Substitutions in a minibinder against a UspA domain-containing protein

The target was a UspA domain-containing protein from Myxococcia.

Target sequence: MKKVNSILCAIDLSQHSAQVLEQCFRFVNQLGAERLVVLHTCHSEQISTSDGPISAPIEECFSDAKLKLEKLIQKQDPIQADISIRVIEGDPVDTILKTVETTETDLVILGTGGKTGINRFLLGSVAENVTRKSTTPVLIVRAQ

Starting binder: MSKEEIKKIVSEFEELAKKEGSSEDINKMVQLAKKARELIEENDEIDAAAMELRGDTLTIQLYYKN

Predicted structure:
């Protein structure tokens, strides 16, 4: 039986992210996983100027997201896994699926969506698309 | 055919979920979810499967094609 060794947790930095991460840490512990990647996706922005379009300073999203993720992780009970933080620019679904491949992920952990999601029966569009497209098992954490 | 196999996997998942889970039981549930996903590629009605955690309750959910 193949052991779950590498886990990917995608975090949208919503009000539910702490609960998703808490459950993720419990699963890392229960499965004895050796590696955890905590992933957030930033969106690039284009700003028009008199000299043509330029990219907004995506670097502020990267540093801000990294700091928020570090704080969320510090609030959790310690786990034995090697934790790495990744903040990547791009589409959340594509980024999650690519990260699964590059980190050899055995389990993907997602929440149900941020402040715009309805908690009745629906997954947010990211969770739904990852669930439909991933060849790696997906665990959806519903925050309470 | 594949629908019956997927239902057997779901049933086995649900039996394991009733136990107080060992590390090996939880790992087996993850592998069952993986196998269900592989079989879904051959199915005309079911589009996806995922595990879902609410509180301490772990389930496997099937998503049907529209």
């Amino acid at each position: 039986m193949k052991k779950v060794n590498s886990i990917l947790c995608a975090i949208d930095l919503s009000q539910h992210s702490a609960q998703v991460l808490e459950q993720c840490f419990r699963f890392v512990n229960q499965l004895g996983a050796e590696r955890l990647v905590v992933l957030h996706t930033c969106h690039s922005e284009q700003i028009s100027t008199s000299d043509g379009p330029i990219s907004a300073p995506i670097e502020e999203c990267f540093s801000d997201a990294k700091l928020k993720l570090e704080k969320l992780i510090q609030k959790q009970d310690p786990i034995q896994a090697d934790i790495s933080i990744r903040v990547i620019e791009g589409d959340p679904v594509d980024t999650i699926l690519k990260t699964v491949e590059t980190t050899e992920t055995d389990l993907v952990i997602l929440g149900t969506g941020g402040k715009t999601g309805i908690n009745r029966f629906l997954l947010g569009s990211v969770a739904e698309n990852v669930t439909r497209k991933s060849t790696t098992p997906v665990l959806i954490v519903r925050a309470q | 055919m594949s629908k019956e196999e997927i239902k057997k996997i779901v049933s086995e998942f649900e039996e394991l979920a009733k136990k107080e889970g060992s590390s090996e039981d939880i790992n087996k549930m993850v592998q069952l979810a993986k196998k269900a996903r592989e079989l879904i590629e051959e199915n005309d009605e079911i589009d996806a499967a995922a595990m879902e955690l609410r509180g301490d309750t772990l389930t496997i959910q099937l998503y049907y094609k529209n």

All structures and effects reported here were computed, not measured.

Mutant 1. The variant with Ile26 to Leu, Ala50 to Gly and Leu58 to Arg was predicted to bind far worse than the starting binder. Leu26 lost target Phe27, Arg58 only grazed it, and Gly50 had no side chain to rest on target Val138. Thinner nonpolar contact may explain the decline.

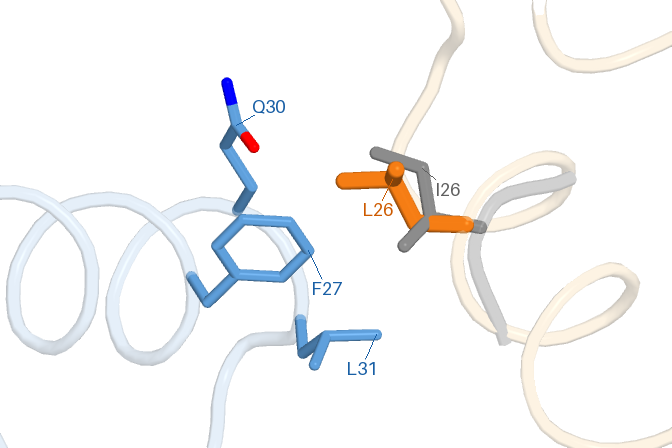
Ile26 to Leu near target Phe27, Gln30 and Leu31, with the old side chain gray, the new one orange and target residues blue. Throughout, dashed lines are the polar contacts of just the one model drawn; some don't hold up in repeat predictions, and the text doesn't count them.

Mutant 2. Modeling suggested that, with Ile26 to Val, Asp47 to Leu and Leu53 to Lys, the binder lost much of its affinity. It docked differently, without the salt bridge from Asp47 to target Arg132 or the backbone hydrogen bonds from Leu53 to target Ile140 and Arg142. No single cause could be separated.

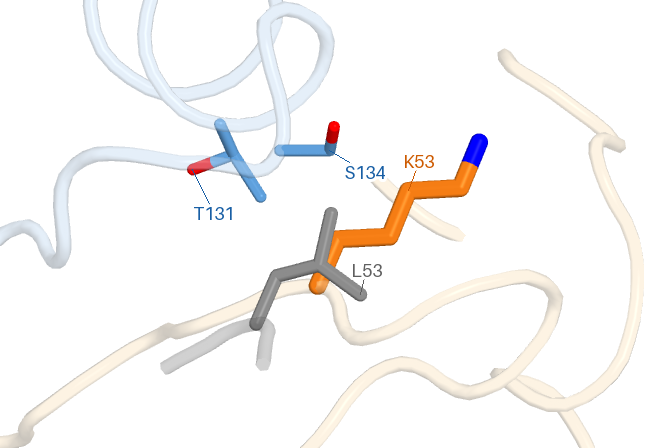
Leu53 to Lys near target Thr131 and Ser134, with the old binder overlaid on the new pose.

Mutant 3. Gln31 to Asn, Arg37 to Ile and Glu52 to Val gave, by the model's reckoning, a much weaker binder than the parent. Hydrogen bonds to the target backbone disappeared at Lys2, Arg132 and Ser134, as did the salt bridge from binder Glu52 to target Arg142. These polar losses may have been cumulative.

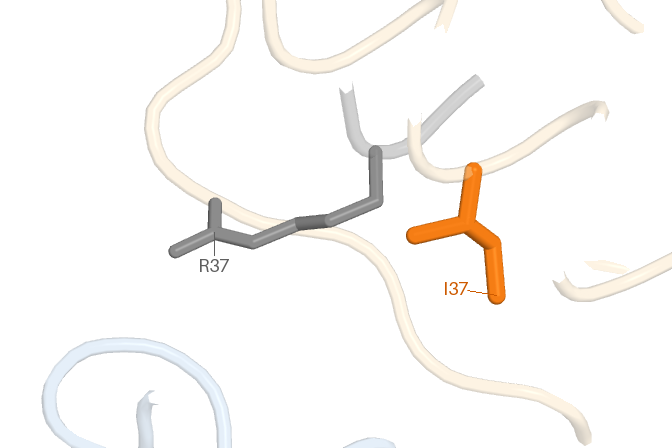
Arg37 to Ile, with the old binder overlaid on the new pose and no target residue near enough to draw.

Mutant 4. The variant with Gly21 to Leu, Asn27 to Leu and Gln31 to Asn was predicted to bind better. In the second helix, Leu27 exchanged hydrogen bonds to the target backbone for packing against target Met1, Lys3 and Leu31, a plausible hydrophobic gain. Asn31 kept the hydrogen bond to target Lys2, and Leu21 only brushed target Gln30. This mutant became the parent.

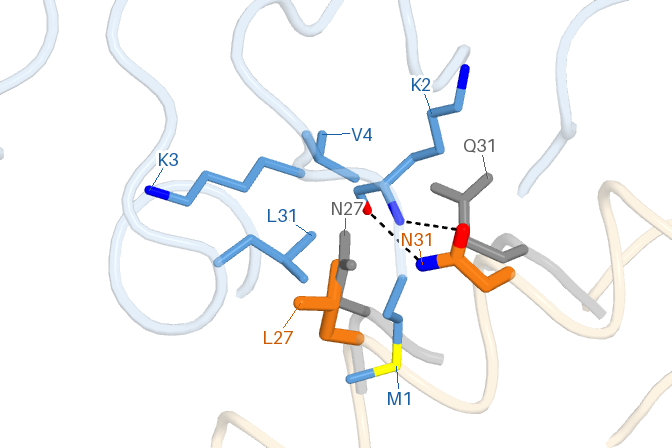
Asn27 to Leu and Gln31 to Asn near target Met1 to Val4 and Leu31.

Mutant 5. With Leu21 to Gln and Glu24 to Phe, the modeled affinity was about unchanged. Phe24 added contact with target Met1, while binder Ile26 lost target Gln30. Loop position 21 remained peripheral and apparently did not need leucine. The parent was retained.

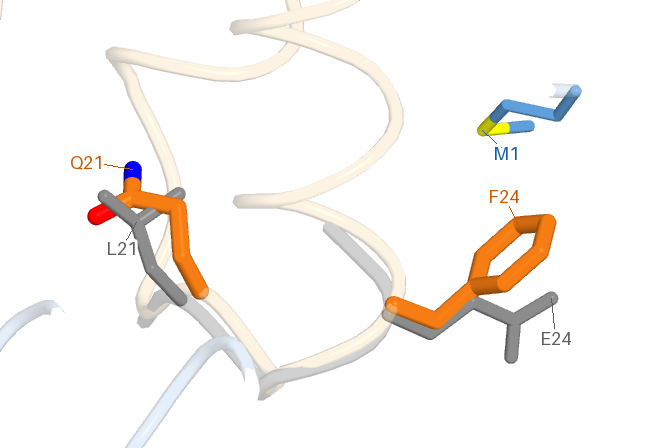
Glu24 to Phe and Leu21 to Gln, with target Met1.

Mutant 6. Ser23 to Met, Leu27 to Val and Gly55 to Leu produced a far weaker predicted binder, which could not be placed reliably. Methionine lacks the hydroxyl of Ser23, which had been hydrogen-bonded to target Gln30, valine is shorter than leucine, and replacing glycine may strain a loop. These explanations remained conjectural.

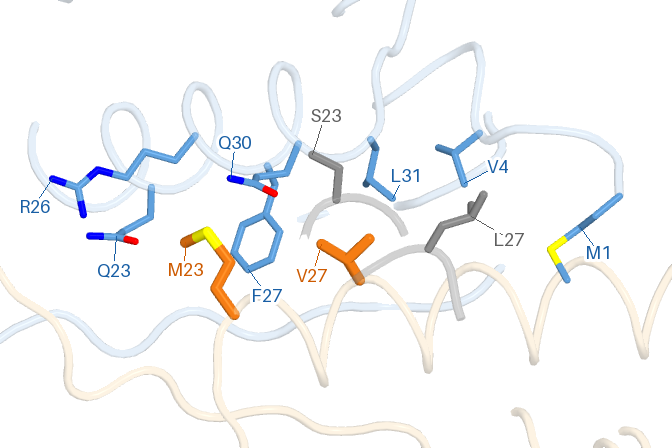
Leu27 to Val and Ser23 to Met, with target residues including Met1, Phe27, Gln30 and Leu31.

Mutant 7. The variant with Asn31 to Ile, Asp47 to Tyr and Ala50 to Leu was expected to bind about as well as the parent, which was kept. The hydrogen bond to target Lys2 and salt bridge to target Arg132 were lost. However, Tyr47 lay against target Glu128 and Arg132, and Leu50 reached target Leu123, so added packing may have compensated.

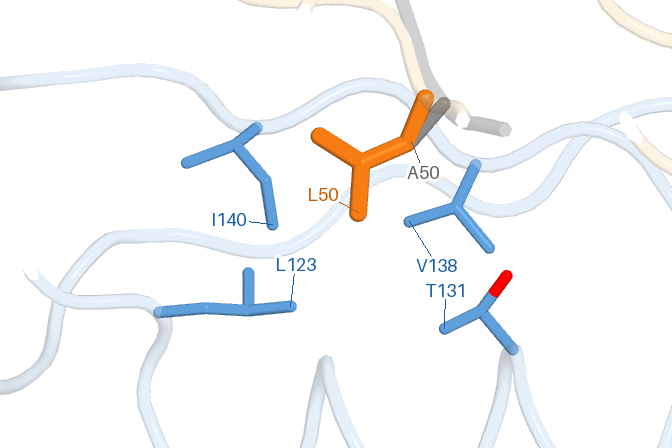
Ala50 to Leu among target Leu123, Thr131, Val138 and Ile140.

Mutant 8. Modeling suggested that Lys34 to Leu with Glu41 to Leu left affinity about the same. Leucine contacted target Pro137 as lysine had, implying that the hydrocarbon portion sufficed. Position 41 went from marginal contact to no consistent contact. Neither substitution was adopted.

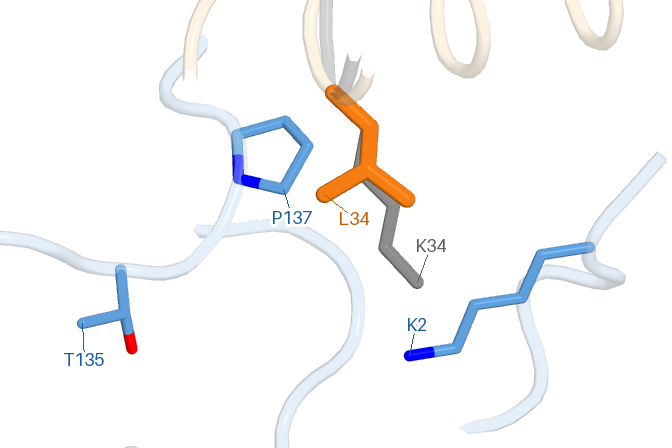
Lys34 to Leu near target Lys2, Thr135 and Pro137.

Mutant 9. Leu27 to Ser with Val30 to Ile gave a weaker binder, according to the model. Ile30 added contact with target Val4, but the small, polar Ser27 hardly reached target Met1 and Leu31, and binder Asn31 lost its hydrogen bond. The missing leucine was a likely cause.

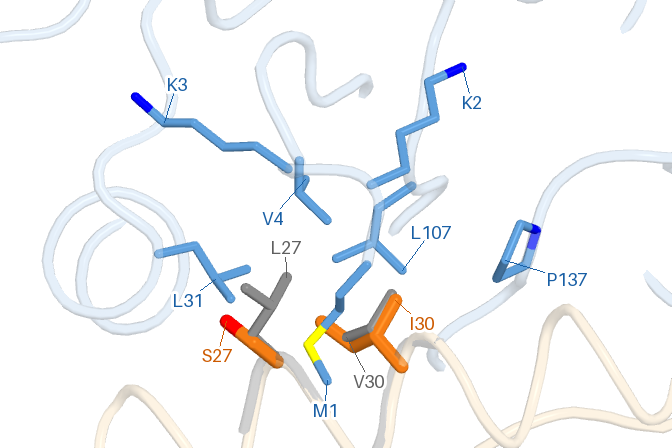
Val30 to Ile and Leu27 to Ser near target Met1 to Val4, Leu31, Leu107 and Pro137.

Mutant 10. The variant with Leu27 to Asn and Asn31 to Glu was predicted to bind worse. Asn27 retained target Leu31 but lost target Met1 and Lys3, and Glu31 made no hydrogen bond to target Lys2. This again suggested a preference for leucine at position 27, although Glu31 may have contributed.

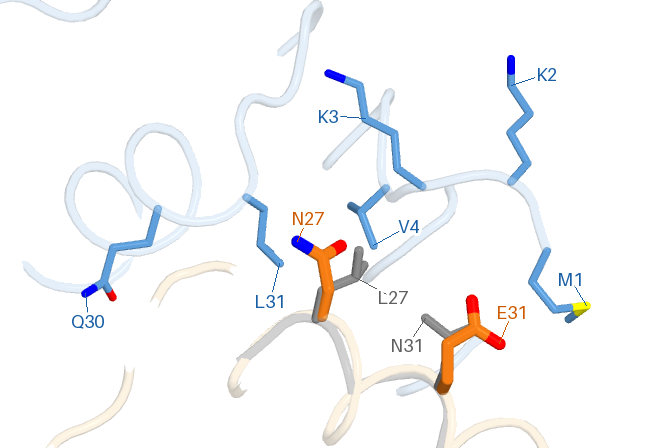
Leu27 to Asn and Asn31 to Glu near target Met1 to Val4, Gln30 and Leu31.

Mutant 11. After Leu21 to Phe, Glu52 to Gln and Leu53 to Met, the binder roughly retained its modeled affinity. Gln52 replaced the salt bridge with hydrogen bonds to target Arg120 and Arg142. Met53, also nonpolar, preserved the strand pairing and reached target Phe27, while Phe21 stayed peripheral. The parent was unchanged.

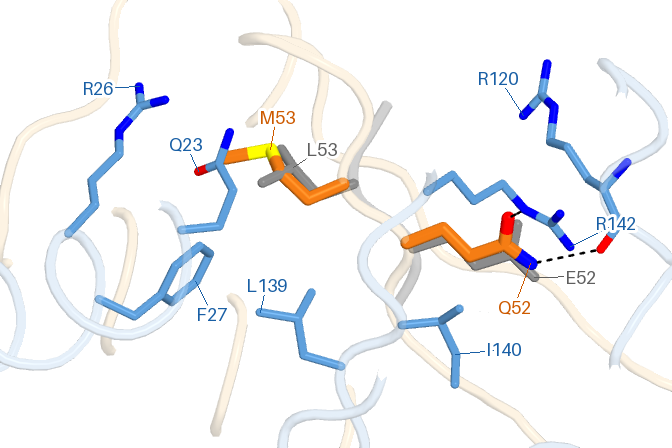
Leu53 to Met and Glu52 to Gln near target Gln23, Phe27, Arg120, Ile140 and Arg142.

Mutant 12. Val30 to Met, Leu53 to Lys and Arg54 to Lys made a far weaker binder by the model's reckoning, with no dependable docking arrangement. As in mutant 2, lysine replaced a nonpolar residue in the pairing strand, near target Arg142. That charge may have been unfavorable, though crowding by Met30 could not be excluded.

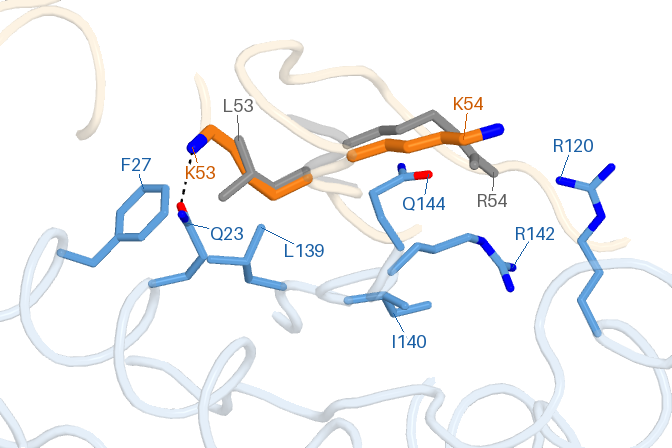
Leu53 to Lys and Arg54 to Lys, with target residues including Gln23, Phe27, Arg120 and Arg142.

Mutant 13. The variant with Arg37 to Ile and Arg54 to Glu was expected to bind better. Arg54 had sat near the like charges of target Arg120 and Arg142, whereas Glu54 formed a salt bridge with Arg120. Ile37 traded hydrogen bonds to the target backbone for contact with target Thr135. Because Ile37 also occurred in mutant 3, charge reversal seemed the likelier benefit, though it was not isolated. This mutant became the parent.

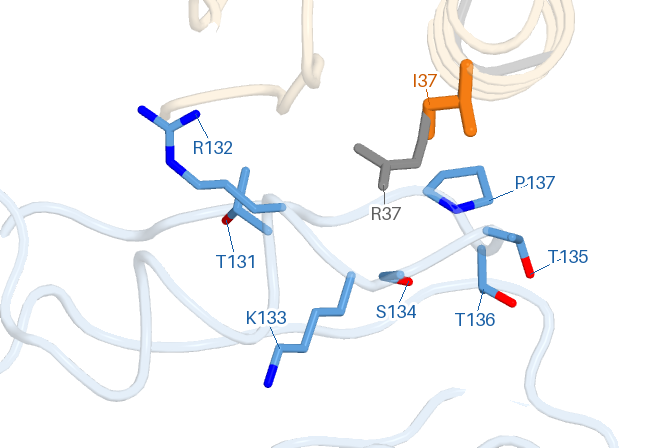
Arg37 to Ile beside target Thr131 to Pro137.

Mutant 14. Modeling suggested that Asp47 to Asn with Lys65 to Arg sharply reduced affinity. Neutral Asn47 lost the salt bridge and scarcely met target Arg132, while position 65 stayed off the interface. Loss of the bridge was the likely cause, since asparagine lacks the broad surface that tyrosine offered in mutant 7.

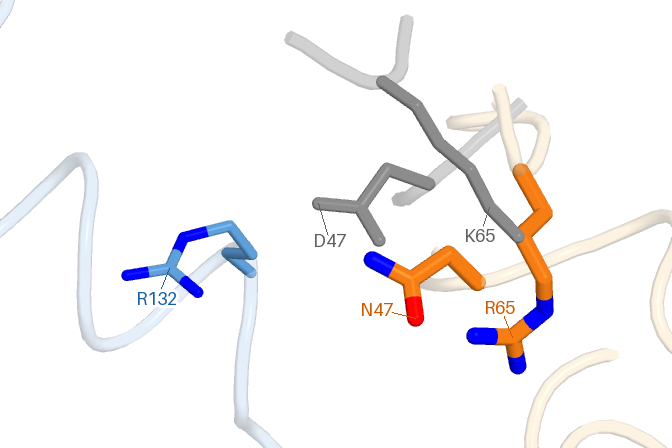
Asp47 to Asn and Lys65 to Arg, with target Arg132.

Mutant 15. Glu41 to Lys with Gln61 to Arg gave a predicted binder about as good as the parent. Arg61, in the second strand, gained contact with target Phe121 but approached the like charge of target Arg142, effects that may have canceled. Position 41 remained marginal, and neither change was kept.

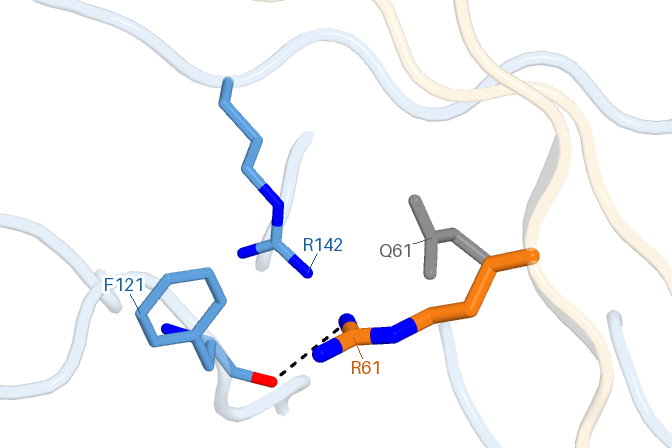
Gln61 to Arg near target Phe121 and Arg142.

Mutant 16. The variant with Glu52 to Ile, Tyr63 to Phe and Asn66 to Gln was predicted to bind about equally and did not replace the parent. Ile52 lay against target Ile140 and Arg142 without a salt bridge, so losing that bridge alone seemed unlikely to explain mutant 3. Phe63 kept target Leu123 and Thr131, suggesting a dispensable hydroxyl, and Gln66 only skimmed target Arg132.

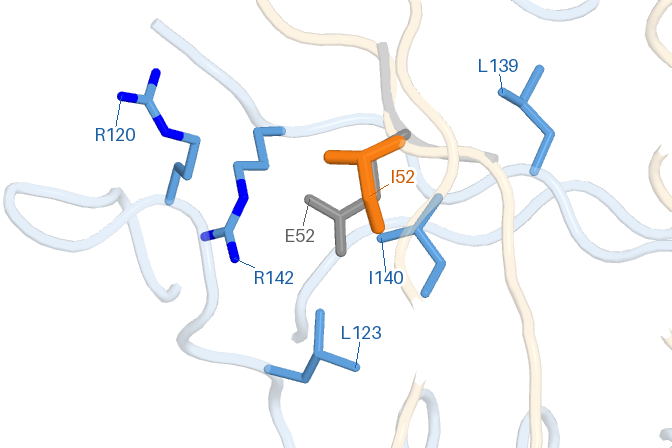
Glu52 to Ile near target Arg120, Leu123, Leu139, Ile140 and Arg142.

Mutant 17. With Leu27 to Ser, Lys28 to Val and Glu54 to Arg, the modeled affinity fell steeply. Ser27 and Val28 lost target Met1, and the helix lost hydrogen bonds to target Gln30 and Lys2. Arg54 removed the salt bridge to target Arg120 and restored positive charge beside target Arg142. Both regions plausibly contributed.

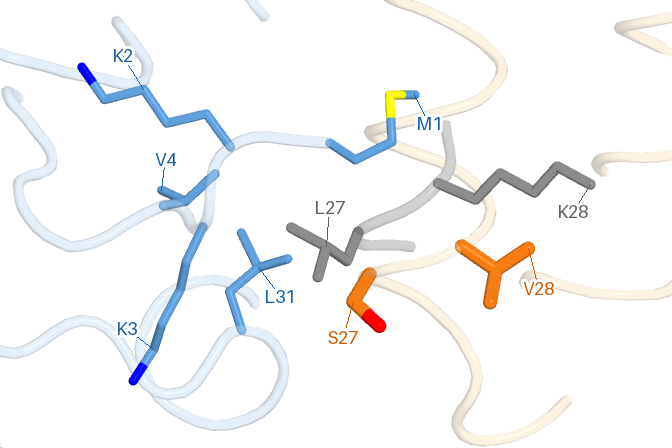
Leu27 to Ser and Lys28 to Val near target Met1 to Val4 and Leu31.

The best predicted binder was mutant 13, which carried Gly21 to Leu, Asn27 to Leu, Gln31 to Asn, Arg37 to Ile and Arg54 to Glu. Its interface was modeled with confidence.

Final binder: MSKEEIKKIVSEFEELAKKELSSEDILKMVNLAKKAIELIEENDEIDAAAMELEGDTLTIQLYYKN

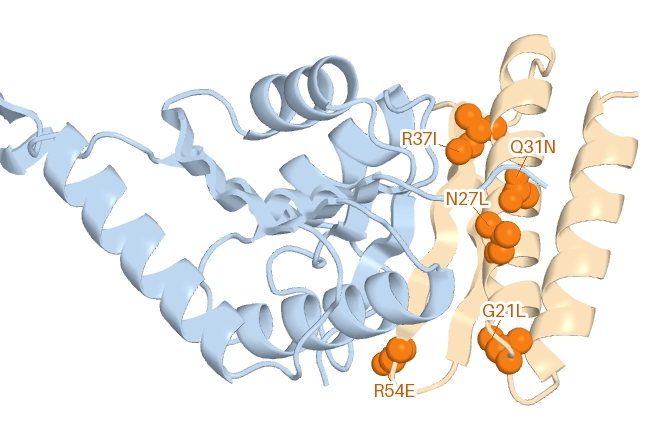
The final complex, with the target pale blue, the binder pale orange and side chains differing from the start as orange spheres.

The predictions favored a binder strand whose residues 51 and 53 paired with the backbone of target Val138, Ile140 and Arg142, with leucine or methionine at 53. Alongside it, they favored Glu54 against target Arg120 and Asp47 against target Arg132, although tyrosine at 47 was tolerated in one combination. Nonpolar contact came from binder Leu27 at the target's N-terminus and Leu31, binder Ile26 and Leu58 at target Phe27, binder Val30 at target Pro137, and an aromatic binder residue 63 at target Leu123. Binder Ser23 and Asn31 added hydrogen bonds, while positions 21, 34, 41 and 52 accepted varied chemistry.

Most substitutions were assessed only in combination. With that caveat, the predictions favored avoiding small or polar residues at binder position 27, asparagine at 47, glycine at 50, and positive charge at 53, 54 or 58 against this arginine-rich surface.